# Mutating a minibinder against a DUF4160 protein

The target was a DUF4160 domain-containing protein from Lentisphaerota.

Target sequence: MPIVFKYKNYSIRFFSNEEKRAHVHAVSKDGGEVKIWLTPHIKIAKIKGVNEDMVNEILSEVEKNKSQCMEVWNDFFGK

Starting minibinder: NILKKDLEKILKLVKKLKANRDDIKKQNKLFIQIWQILDKIEDRYPGSSAEAIAEDLSDLLEKVAYTDDDKEIDELIKEVKKAIKKA

Folding the sequences together gives this model.
Amino acid sequence: MPIVFKYKNYSIRFFSNEEKRAHVHAVSKDGGEVKIWLTPHIKIAKIKGVNEDMVNEILSEVEKNKSQCMEVWNDFFGK
Amino acid sequence: NILKKDLEKILKLVKKLKANRDDIKKQNKLFIQIWQILDKIEDRYPGSSAEAIAEDLSDLLEKVAYTDDDKEIDELIKEVKKAIKKA
Repeated sequence: MPIVFKYKNYSIRFFSNEEKRAHVHAVSKDGGEVKIWLTPHIKIAKIKGVNEDMVNEILSEVEKNKSQCMEVWNDFFGK
Repeated sequence: NILKKDLEKILKLVKKLKANRDDIKKQNKLFIQIWQILDKIEDRYPGSSAEAIAEDLSDLLEKVAYTDDDKEIDELIKEVKKAIKKA
């Protein structure tokens, strides 16, 4: 699945299209994961092994890059 | 009882989540706080009933994040209250 962008030691990427609602995962090799819904609003879906400050940074980066995330999502899964 | 205090804090936060369901930024702030406590419980009590409780609550919280339905938030509140009584 494509990586949309990177932030520090996290790759912001898709895993699958099993869920129709657009979402990304921020993942690190250390096992940290944040799942984020892109629609209808940027919303935390799940957090594992990531401290509050880092989650806020990742959320801010996903918000800043929402258009890129949606464009890649739609190009990959939308047709 | 550290577990009970953590669960009581979760209850307070989930009630705030219900009261603020129209404020997405406040919801995200509350979700982060609740997830951090659940993650801490799971790490502190591996292989225990407390870990199992935290995993069940985490599953419900993920359902709350997927919908804005009060049904799911109310079920989460109910289950947190039950967990506090057992702690």

All structures and binding outcomes here were predicted by computer, and none was measured in an experiment.

## Asn28→Gln

The first candidate carried Asn28→Gln in the binder's helix 2, and it was predicted to impair binding severely. Asparagine had hydrogen-bonded to the backbone of target Ile42 and Ile44 while resting against Ile44 and Leu59. Glutamine kept only the bond to Ile42. It offers the same amide on a longer side chain, which probably placed that group too far out to match the target's backbone.

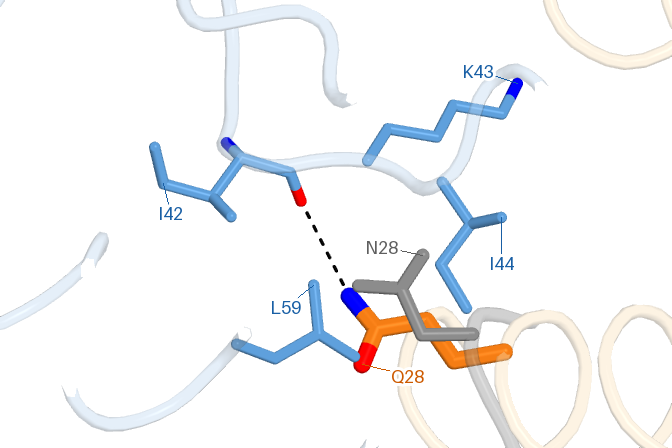
Asn28→Gln beside target Ile42, Lys43, Ile44 and Leu59, with the old side chain in gray, the new one in orange and target residues in blue. Dashes in these pictures mark polar contacts in a single prediction; a bond that most other predictions lack is treated as absent in the text.

## Gln36→Ser

Gln36→Ser, further along helix 2, left predicted binding about the same. Glutamine had bonded to the backbone of target Val50 and leaned on Asn51, whereas serine only grazed Glu52. The salt bridges to target Lys48 also disappeared, while binder Ala65 gained a backbone hydrogen bond to target Trp37 that may have compensated. The starting design remained the running best.

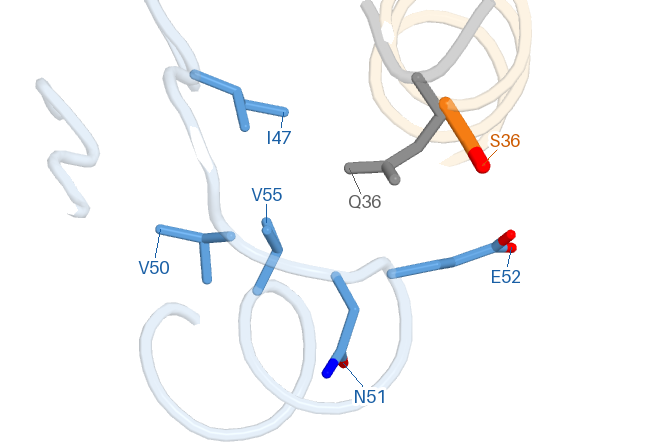
Gln36→Ser with target Ile47, Val50, Asn51, Glu52 and Val55.

## Glu62→Tyr

In helix 3, Glu62→Tyr made little difference to expected affinity and was not kept. A salt bridge with target Lys35 gave way to hydrogen bonds with Glu19 and Lys35, and the tyrosine lay against Lys35, Trp37 and Ala45. The broader contact seemed to be an even trade for the charge pair.

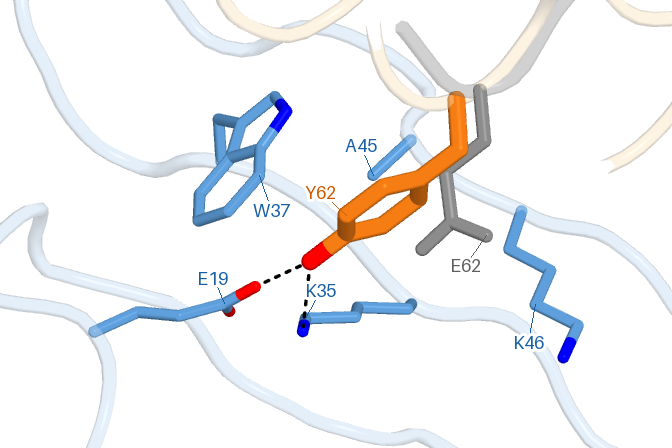
Glu62→Tyr among target Glu19, Lys35, Trp37, Ala45 and Lys46.

## Asn28→Leu

The candidate with Asn28→Leu was expected to be a far weaker binder and was set aside. It could not be placed reliably on the target, so its contacts were unknown. Leucine is close to asparagine in size, but its side chain cannot hydrogen-bond to the backbone of target Ile42 and Ile44. Together with the glutamine result, this suggested that the site needed both a polar group and a particular reach.

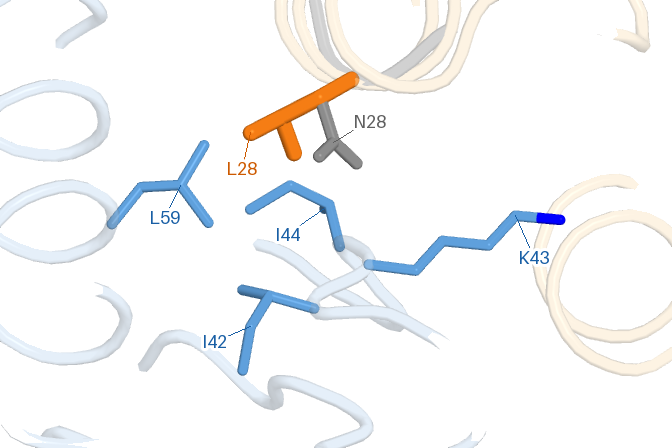
Asn28→Leu, overlaid on the earlier design's pose, near target Ile42, Lys43, Ile44 and Leu59.

## Tyr66→Gly

Tyr66→Gly, in helix 3, was predicted to improve binding and gave a new running best. Tyrosine had rested against target Arg21 and Trp37, with a backbone hydrogen bond to Arg21, and glycine hardly reached either residue. Elsewhere, binder Ile32 and Trp35 gained contact with target Ile44, and binder Ala65 formed a backbone hydrogen bond to target Trp37. The salt bridges from binder Asp39 and Glu42 to target Lys48 were lost. Removing the ring may have let the binder settle more comfortably against the target's strands.

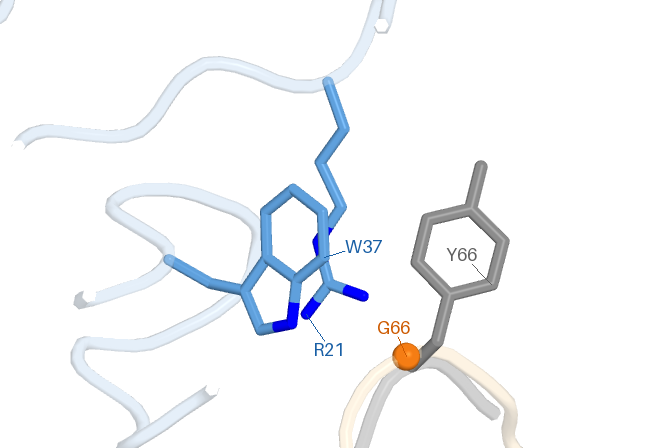
Tyr66→Gly next to target Arg21 and Trp37.

## Lys85→Leu

Added to the Gly66 design, Lys85→Leu had no clear effect on predicted binding and was dropped. Neither side chain made lasting contact with the target from this position in helix 4.

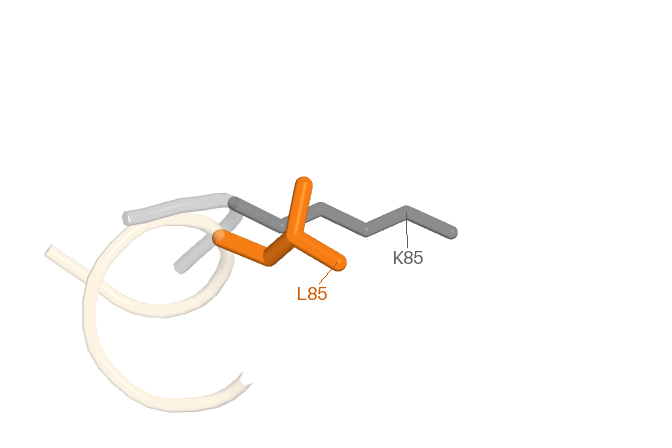
Lys85→Leu, with no target residue close enough to draw.

## Phe31→Ser

Predicted binding was stronger with Phe31→Ser in helix 2, and the mutation joined Gly66 in the running best. Phenylalanine had lain against target Lys43 and Ile44, while serine had no consistent partner. Binder Ile24 picked up contact with target Lys43, but binder Trp35 lost touch with target Ile44 and Ala45, as did binder Gln36 with target Glu52. These changes were mostly losses and did not explain the gain.

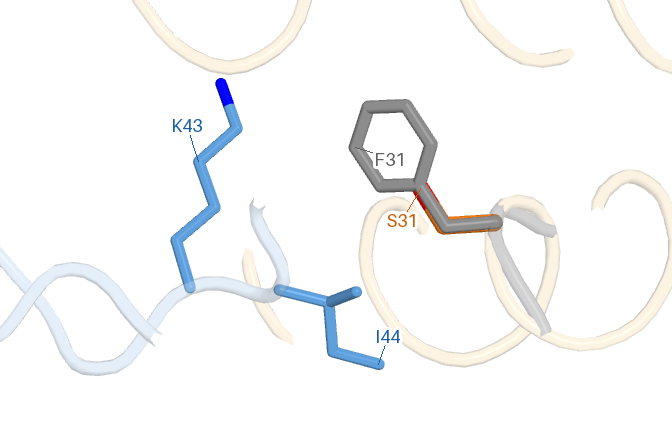
Phe31→Ser alongside target Lys43 and Ile44.

## Trp35→Glu

Trp35→Glu, one turn along helix 2, was expected to reduce affinity and was not carried forward. Tryptophan had covered target Lys46 and Ile47, but glutamate reached only Ile47, and binder Ile24 lost its contact with target Lys43. New salt bridges from binder Asp59 and Glu62 to target Lys46 did not make up the difference. A broad ring probably suited the nonpolar parts of this strand better than a charged group did.

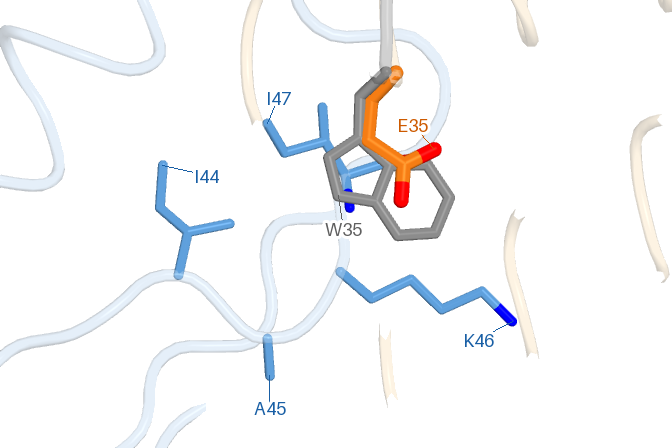
Trp35→Glu with target Ile44, Ala45, Lys46 and Ile47.

## Ile32→Tyr

With Ile32→Tyr, also in helix 2, predicted binding was much weaker, so the running best stood. Isoleucine had nestled among target Ile44, Ile47, Glu52 and Val55. Tyrosine gave up Ile44, kept the others, reached Asn51 and hydrogen-bonded to the backbone of Glu52. Those contacts did not account for so large a drop, though the ring may have been too bulky for the site.

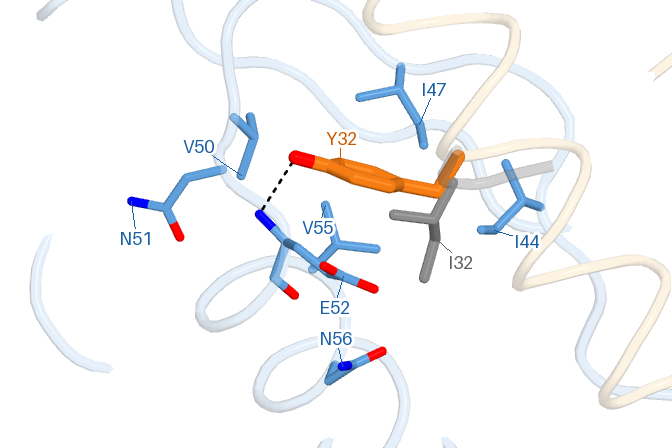
Ile32→Tyr amid target Ile44, Ile47, Val50, Asn51, Glu52, Val55 and Asn56.

## Lys78→Arg

Lys78→Arg in helix 4 left expected affinity essentially unchanged and was not adopted. The swap preserved the positive charge, and neither residue engaged the target steadily. Binder Asp39 gained a contact with target Lys48, to no evident benefit.

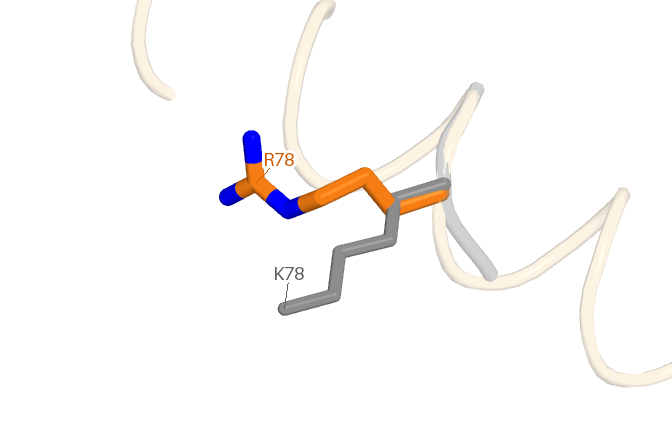
Lys78→Arg, with no target residue within drawing range.

## Ala65→Tyr

Ala65→Tyr in helix 3 was predicted to impair binding greatly, and alanine stayed. It had sat against target Ala45 and made a backbone hydrogen bond to Trp37. Tyrosine instead leaned on target Lys43, with a backbone hydrogen bond to Arg21. Target Lys43 also gained a hydrogen bond with binder Gln27 and lost contact with binder Ile24. The larger side chain likely prevented helix 3 from approaching the strands as closely.

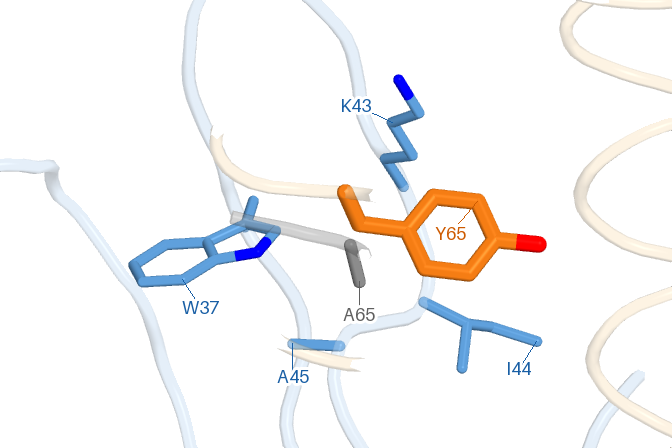
Ala65→Tyr near target Trp37, Lys43, Ile44 and Ala45.

## Glu42→Asp

The candidate with Glu42→Asp in helix 2 was expected to bind about as well as the running best, which it did not replace. The glutamate's salt bridge to target Lys48, lost earlier, was present again in this comparison, and aspartate made it too. A flexible lysine can plausibly meet an acid of either length.

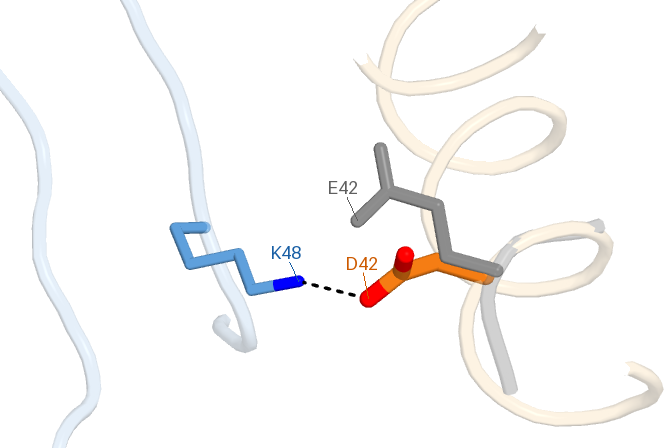
Glu42→Asp and target Lys48.

## Ala65→Trp

Ala65→Trp was expected to reduce affinity sharply and was discarded. The contact with target Ala45 and the backbone hydrogen bond to Trp37 vanished, and tryptophan merely brushed Arg21 and Lys43. As with tyrosine, the likeliest reading was that this part of helix 3 had no room for a large ring.

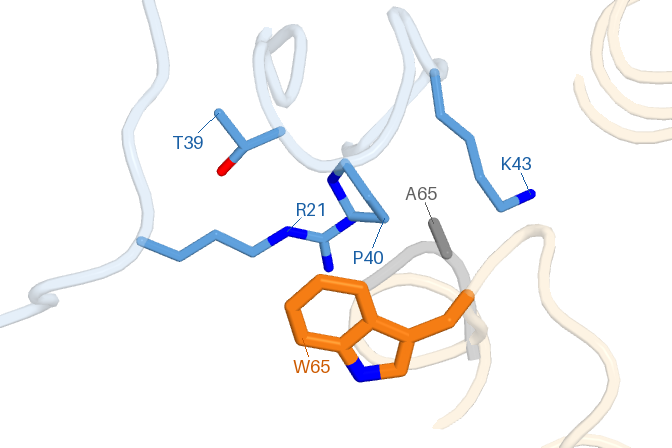
Ala65→Trp, with the old binder overlaid on the new pose, near target Arg21, Thr39, Pro40 and Lys43.

## Ile32→Asn

Ile32→Asn was expected to enhance affinity, and it entered the running best alongside Ser31 and Gly66. Asparagine let go of target Ile44 but stayed against Ile47, Glu52 and Val55, adding hydrogen bonds to Asn56 and the backbone of Glu52. Binder Gln36 also regained contact with target Glu52. Tyrosine at position 32 had bonded to the same backbone and fared poorly, so the advantage more probably came from asparagine's compact size, its bond to target Asn56, or both.

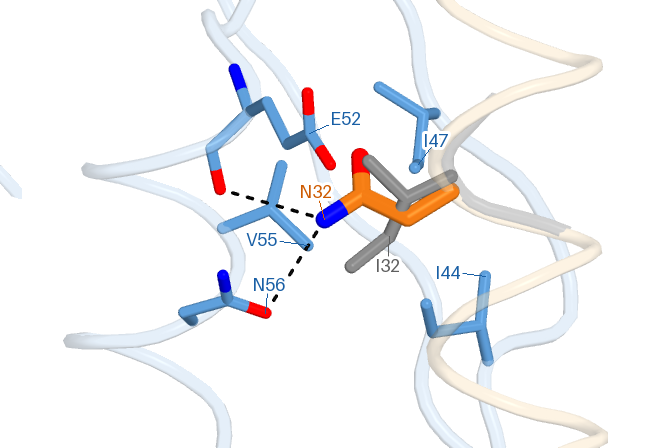
Ile32→Asn among target Ile44, Ile47, Glu52, Val55 and Asn56.

## Glu62→Lys

Glu62→Lys reversed a charge in helix 3, and predicted binding was far weaker. Glutamate had formed a salt bridge with target Lys35 and rested against Lys46, while lysine scarcely reached Ala45. Target Lys43 also lost its contact with binder Ile24 and its backbone hydrogen bond with binder Ala65. Since neutral tyrosine had been tolerated here in the starting design, repulsion from the target's lysines was a likelier cause than the missing salt bridge alone. Glutamate was retained.

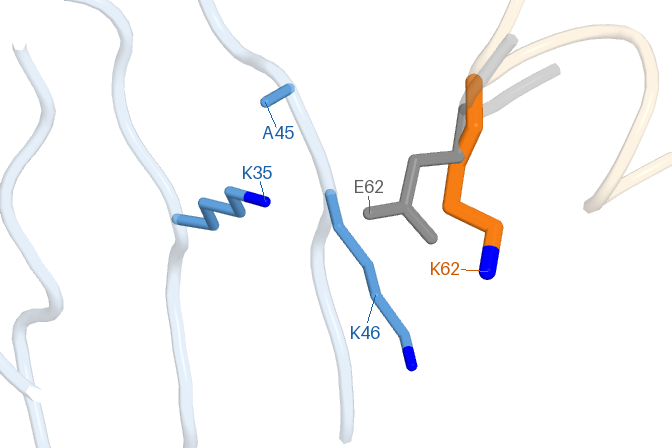
Glu62→Lys beside target Lys35, Ala45 and Lys46.

## Gln36→Met

Gln36→Met in helix 2 was predicted to leave binding much as it was, and the running best did not change. Methionine gave up the hydrogen bond to the backbone of target Val50, kept contact with Asn51 and Glu52, and added Ile47. Binder Asn32 also came to rest against target Ile44. Like serine before it, methionine suggested that the bond to Val50 was dispensable.

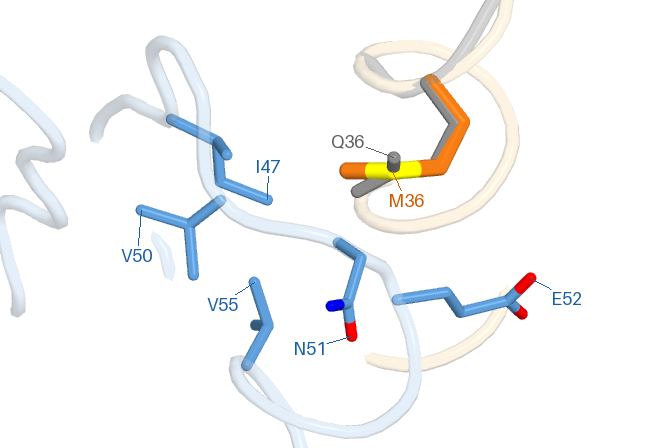
Gln36→Met with target Ile47, Val50, Asn51, Glu52 and Val55.

## The final design: Phe31→Ser, Ile32→Asn and Tyr66→Gly

The best design overall combined these three mutations. It was expected to be a far stronger binder than the starting design, and its interface was modelled with confidence.

Final sequence: NILKKDLEKILKLVKKLKANRDDIKKQNKLSNQIWQILDKIEDRYPGSSAEAIAEDLSDLLEKVAGTDDDKEIDELIKEVKKAIKKA

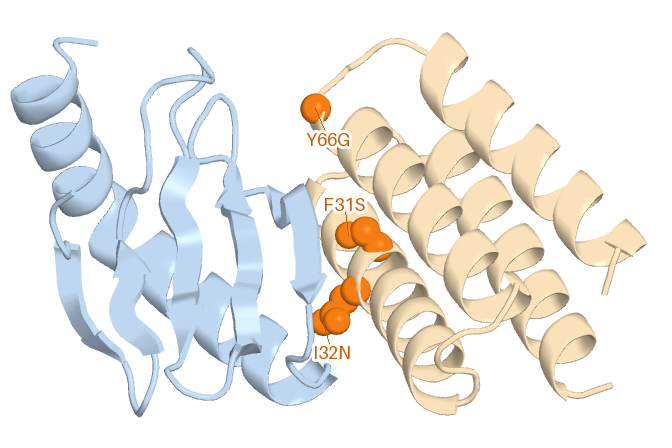
The final complex, with the target in pale blue, the binder in pale orange and the changes at binder positions 31, 32 and 66 as orange spheres.

## What this target wants from a binder

The predictions favored an interface carried by helices 2 and 3, with compact amides at positions 28 and 32. Asn28 bonded to the backbone of target Ile42 and Ile44, and neither glutamine nor leucine could replace it. Asn32, which bonded to target Glu52 and Asn56, was preferred to isoleucine, while tyrosine was strongly disfavored. Position 35 did better with tryptophan across target Lys46 and Ile47 than with an acid.

In helix 3, the predictions favored a small residue at position 65, where alanine sat against target Ala45. Position 62, facing target Lys35 and Lys46, accepted glutamate or tyrosine. Small residues were also preferred to aromatic ones at positions 31 and 66, even though they made less contact themselves.

Position 36 was tolerant, position 42 took either acid, and the mutations in helix 4 made no clear difference. Binder Ile24 and Asp39 touched the target but were never varied. On these predictions, the things to avoid are disturbing Asn28, swapping Trp35 for an acid, putting a large ring at position 32 or 65, and placing a positive charge at position 62.